A nanobody against signal peptidase I

The site on signal peptidase I from an Acidimicrobiia bacterium posed a problem of mixed chemistry. Nonpolar side chains lay among acids, arginines and exposed backbone, so a binder had to cover greasy surface while accommodating the polar groups beside it. All structures and binding effects described here were computed, and are best read as plausible estimates rather than measurements.

Target sequence: MSRLRLFLTAVSATVVGFLARYVARFEAVDASMAPTIRAGDYLVATRLTGSSSRSVPPSTLVVFPHPTEADMLLVKRVVAVAGDTVGIHGGRLSVNQTALAQPWAQGALAGKGDWKLGKGQMFVLSDNRTVDTADSRTFGPIDTRSGVWRVRFRYWPISRIGAIGD

Starting nanobody: QVQLQESGGGLVQAGGSLRLSCAASGSTDDILGTGWYRQAPGKEREFVATIATYDTTYYADSVKGRFTISRDNAKNTVYLQMNSLKPEDTAVYYCAVVLLDLGLFLRLEKYWGQGTQVTVSS

Numbering is sequential along each chain, not by an antibody scheme. Every swap was in the binder, and each mutant was made from and compared with the reference, the best design up to that point.

1. The first mutant swapped L to I at position 104 and F to I at position 105, in CDR3. L104 had grazed target R25, and F105 had rested on target R25, F26 and Y42. The predicted outcome was a loss. No reliable pose emerged to explain it.

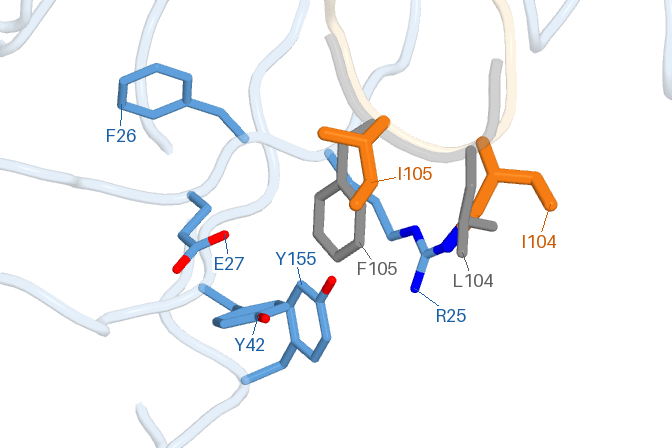
The swaps to I at positions 104 and 105 near target R25, F26 and Y42, with old side chains gray, new ones orange and target residues blue. Each close-up shows one of several predicted models, with close polar atoms joined by dashes; only those that persist from model to model count as bonds in the text.

2. D to E at position 29 and D to T at position 30, in CDR1, accompanied Y to W at position 58, in CDR2. D29 had lacked a steady partner, D30 had paired with target R21, and Y58 had lain against target P67. The computed effect on binding was unfavorable. The pose was uncertain, although threonine could not have kept the salt bridge.

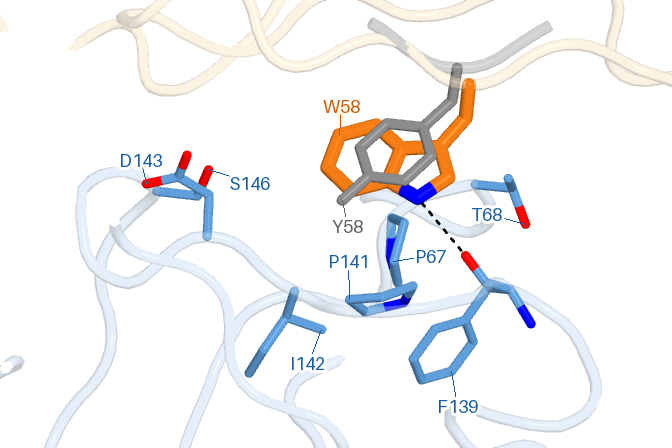
Y to W at position 58, near target P67, F139 and P141.

3. In CDR2, A to Y at position 52 joined Y to I at position 58. The old residues had brushed target S146 and covered target P67, respectively. The pair left predicted binding about the same and was not kept. Y52 hydrogen-bonded to the target P67 backbone and I58 still met that proline, but binder T56 lost its bond to target D143, so gains may have offset losses.

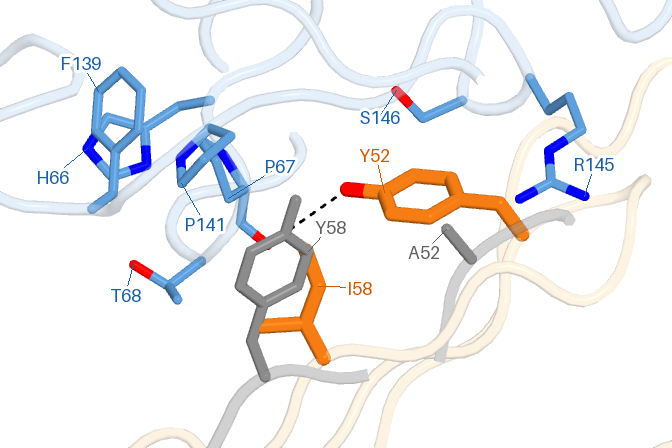
A to Y at position 52 and Y to I at position 58, near target P67 and S146.

4. This mutant combined Y to F at position 54, Y to N at position 58 and L to D at position 106. The tyrosines had touched target R145 and P67, while L106 had nestled among target A24, V63, L73 and W149. According to the prediction, the mutant held the target less well. It had no dependable pose. A carboxylate in a nonpolar pocket was a plausible cause, though not isolated.

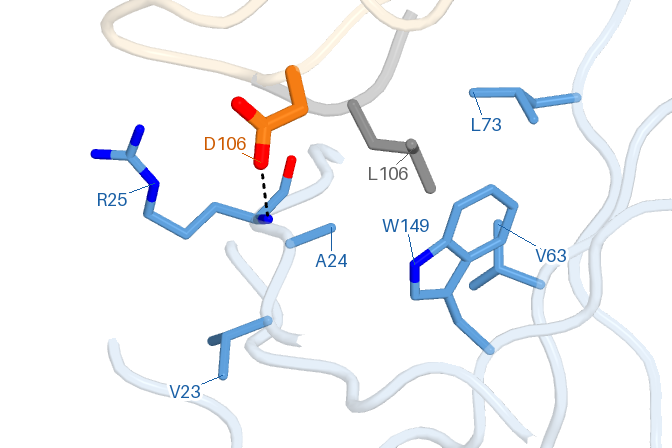
L to D at position 106, among target A24, V63, L73 and W149.

5. In CDR3, E to K at position 109 came with K to A at position 110. E109 had made no steady contact, and K110 had touched target A70 and formed a salt bridge with target D71. The predicted outcome was a large gain, and the mutant became the reference. K109 grazed target D71, the A110 backbone hydrogen-bonded to it, and binder Y54 and L104 gained bonds to target R145 and R25. Removing an acid near target D71 may have helped, as may a resettling of the loop.

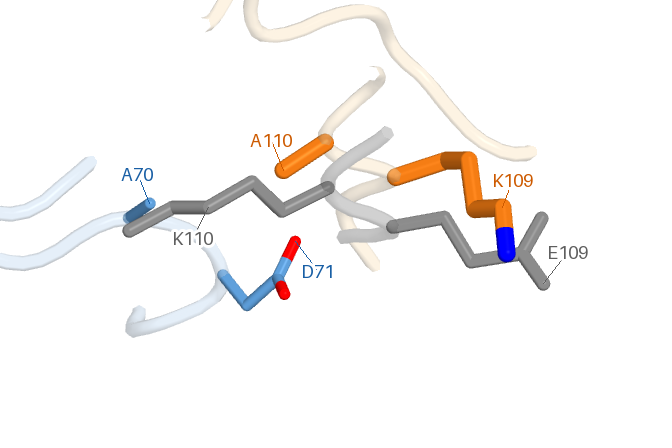
E to K at position 109 and K to A at position 110, beside target A70 and D71.

6. D to Y at position 30 and R to N at position 107 replaced residues that had only skimmed target R21 and L73, respectively. The modelled effect was unfavorable. Y30 hydrogen-bonded to target R21, while binder Y54 lost its bond to target R145, an exchange that did not clearly explain the loss.

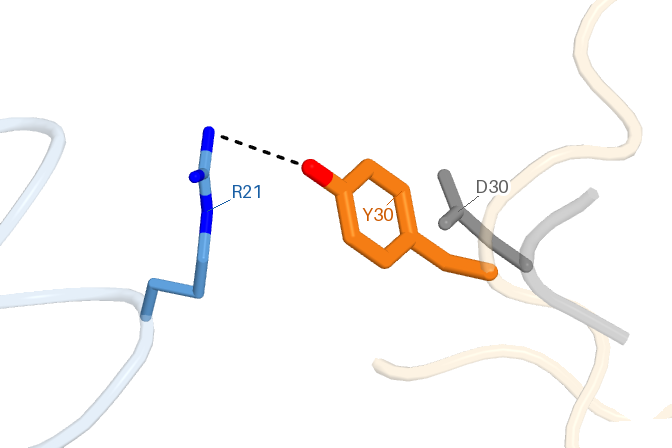
D to Y at position 30, beside target R21.

7. Y to R at position 54 was paired with Y to I at position 58. Y54 had spanned target K119, G120, D143 and R145, while Y58 had covered target P67 and F139 and bonded to the target P141 backbone. The swaps severely impaired predicted binding. R54 formed a salt bridge with target D143 but sat near the like charge of target R145, and I58 lost target F139 and P141. Both repulsion and lost contact probably mattered.

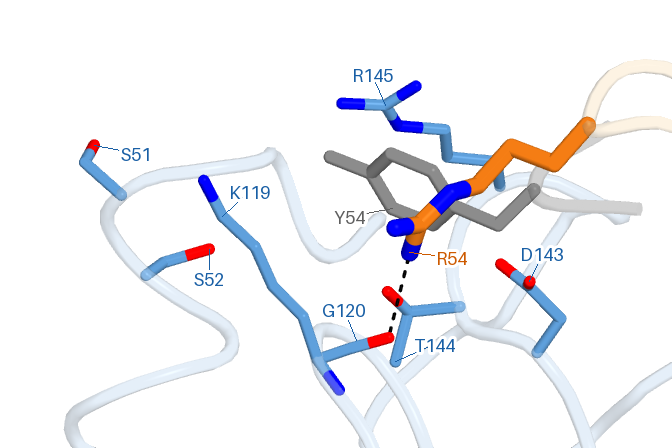
Y to R at position 54, near target K119, D143 and R145.

8. This mutant carried Y to D at position 54, L to V at position 102 and R to M at position 107. Y54 had bonded to target D143 and R145, L102 had leaned on target R21, and R107 had grazed target L73. It was predicted to hold the target far less well. No pose was trustworthy, but D54 may have been repelled by target D143.

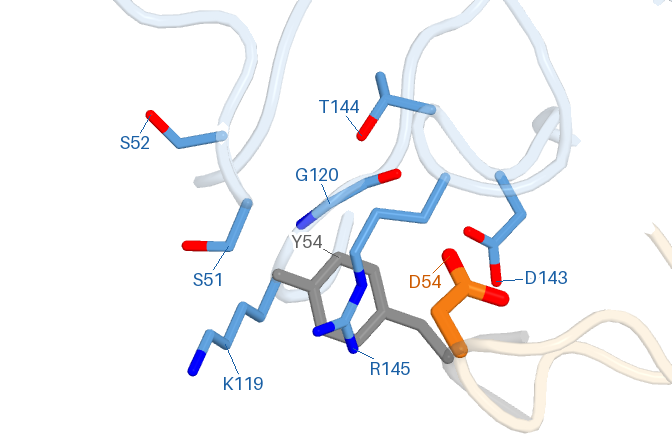
Y to D at position 54, laid onto the earlier design's pose near target D143 and R145.

9. Y to Q at position 58 and F to L at position 105 replaced two rings, one set against target P67 and F139, the other against target R25, F26 and Y42. The computed outcome was a large loss. The pose was unresolved, and neither swap could be blamed alone.

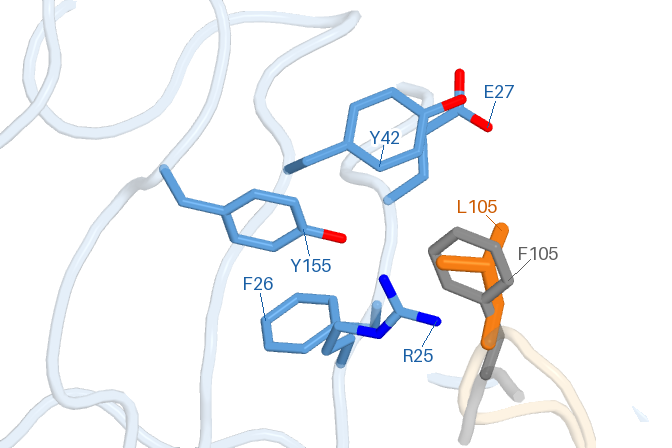
F to L at position 105, near target R25, F26 and Y42.

10. Y to D at position 54 returned with L to V at position 106 and L to H at position 108. Y54 had adjoined target D143, L106 had filled its pocket, and L108 had lain on target P65, D71 and L73. The predicted effect was strongly unfavorable. No credible pose formed, and poorer nonpolar packing may have compounded the acid at position 54.

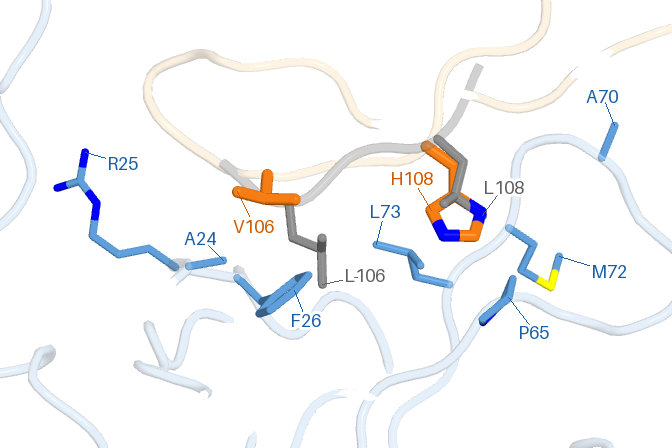
L to V at position 106 and L to H at position 108, near target A24, P65 and L73.

11. D to R at position 55 accompanied L to F at position 100. D55 had brushed target D143, and L100 had touched target W149. The swaps boosted predicted binding and entered the reference. The R55 backbone bonded to target D143, and F100 reached target R47 and G147 as well as W149. Broader coverage by the ring, or relief of repulsion between acids, could have accounted for the gain.

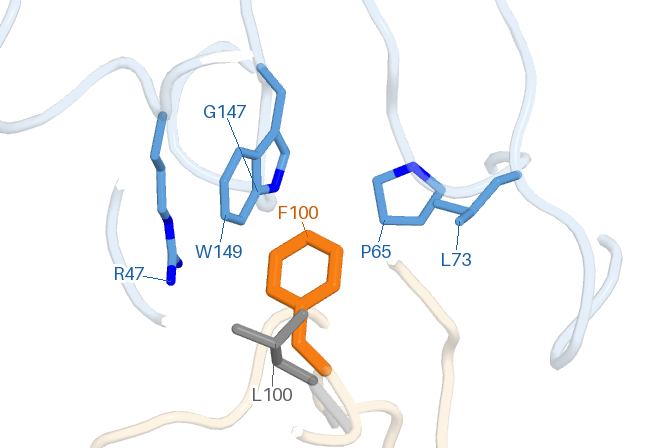
L to F at position 100, near target R47, G147 and W149.

12. Y to M at position 54 came with V to K at position 98, in CDR3. Y54 had contacted target G120, D143 and R145, and V98 had met target A70. According to the prediction, this mutant held the target better, and it became the reference. M54 covered much the same surface, while K98 lay against target P65 and bonded to the target H66 backbone. Lysine's length likely brought a donor within reach of that loop's carbonyls.

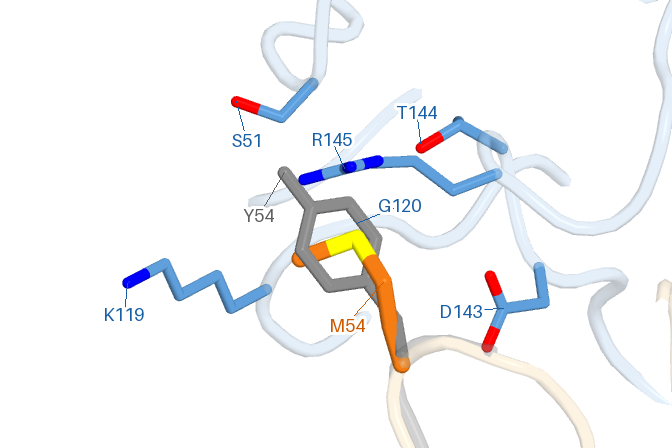
Y to M at position 54, near target K119, G120, D143 and R145.

13. Y to D at position 58 joined G to Y at position 103. Y58 had engaged target P67, T68, F139 and P141, whereas G103 had no steady partner. The modelled outcome was a large loss. D58 scarcely reached target T68, Y103 found no partner, and the pose shifted, breaking bonds to target P67 and S146. Removal of the ring at position 58 seemed the likelier cause.

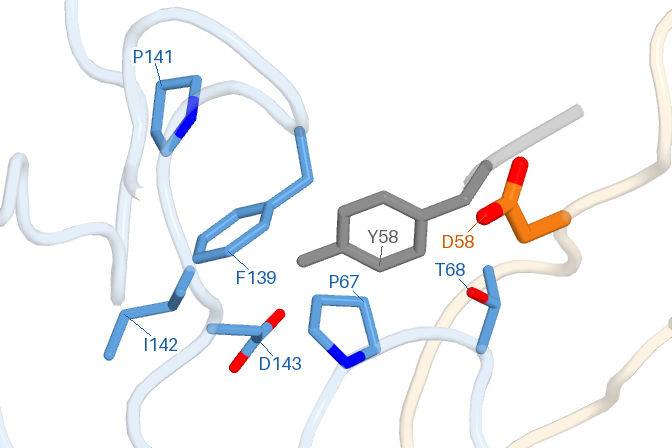
Y to D at position 58, near target P67, T68, F139 and P141.

14. L to G at position 104 and F to G at position 105 removed side chains that in this reference had met only target R25. The computed effect was roughly neutral, and the reference stood. The G104 backbone bonded to target R25, and binder L102 gained target W149. The two side chains thus appeared dispensable here, perhaps because a flexible loop could compensate.

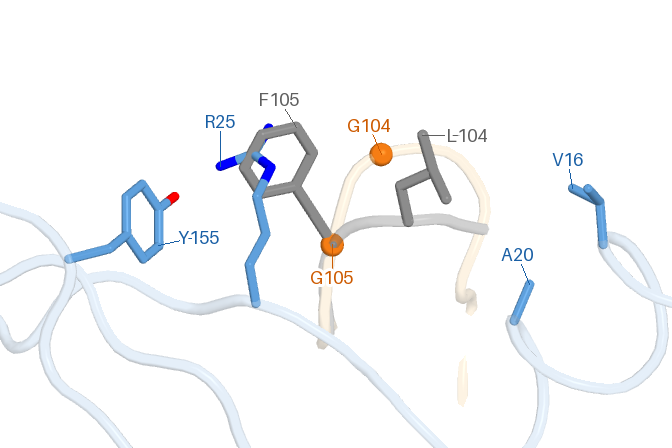
The swaps to G at positions 104 and 105, near target A20, R25 and Y155.

15. This mutant combined A to F at position 52, M to S at position 54 and L to F at position 102. A52 had touched target D143, M54 had spanned target K119, G120, D143 and R145, and L102 had lacked steady contact. The swaps improved predicted binding and were kept. F52 covered target P65, P67 and S146, S54 hydrogen-bonded to target S146, and F102 met target A20, R21 and W149. The rings plausibly filled vacant space, though no swap was tested alone.

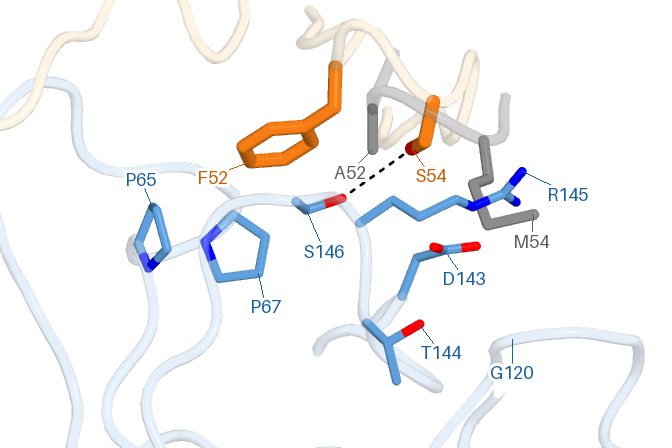
A to F at position 52 and M to S at position 54, near target P65, P67, D143 and S146.

16. D to S at position 30, F to Y at position 102 and A to S at position 110 came together. D30 had paired with target R21, F102 had covered target A20, R21 and W149, and A110 had touched target A70. The mutant was predicted to hold the target about equally well and was not kept. Y102 retained the ring's contacts, and bonds from S110 to target D71 may have balanced the lost salt bridge.

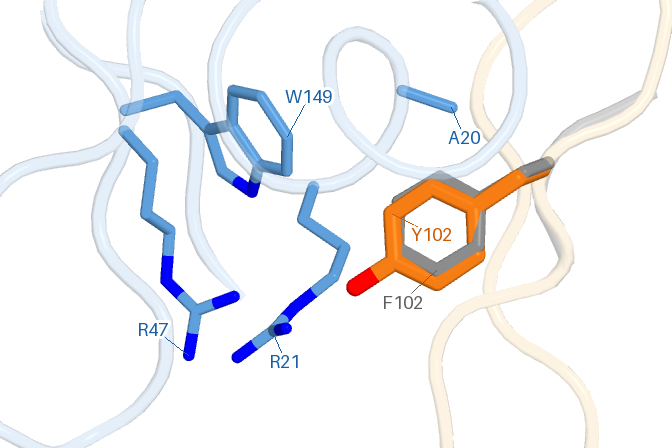
F to Y at position 102, near target A20, R21 and W149.

The best design was mutant 15, which also inherited swaps from mutants 5, 11 and 12. It differed from the start by F52, S54, R55, K98, F100, F102, K109 and A110, and was predicted to bind far better, with a confidently modelled interface.

Final sequence: QVQLQESGGGLVQAGGSLRLSCAASGSTDDILGTGWYRQAPGKEREFVATIFTSRTTYYADSVKGRFTISRDNAKNTVYLQMNSLKPEDTAVYYCAVKLFDFGLFLRLKAYWGQGTQVTVSS

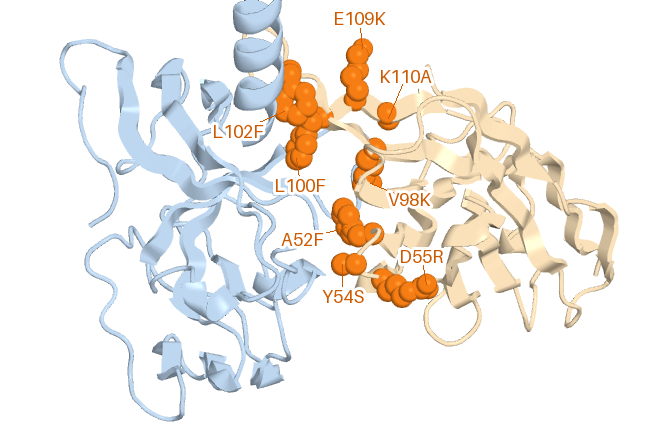
The final complex, with the target pale blue, the binder pale orange and side chains that differ from the start as orange spheres.

The predictions favored a largely nonpolar CDR3 face, with rings at binder positions 100 and 102 around target W149 and leucines at 106 and 108 over target L73. In CDR2 they favored F52 and Y58 against target P67. No mutant that replaced Y58 improved. The preferred design also bonded to target backbone, through binder Y58 to P141, K98 to H66 and E69, and the main chain at 104 and 106 to R25. It had an uncharged residue at position 54, arginine and lysine in place of acids at 55 and 109, and a small residue at 110.

The predictions argued against either charge at position 54, between target D143 and R145, and against polar replacements for Y58, L106 or L108. Because the swaps always came in groups, each of these preferences remained an inference.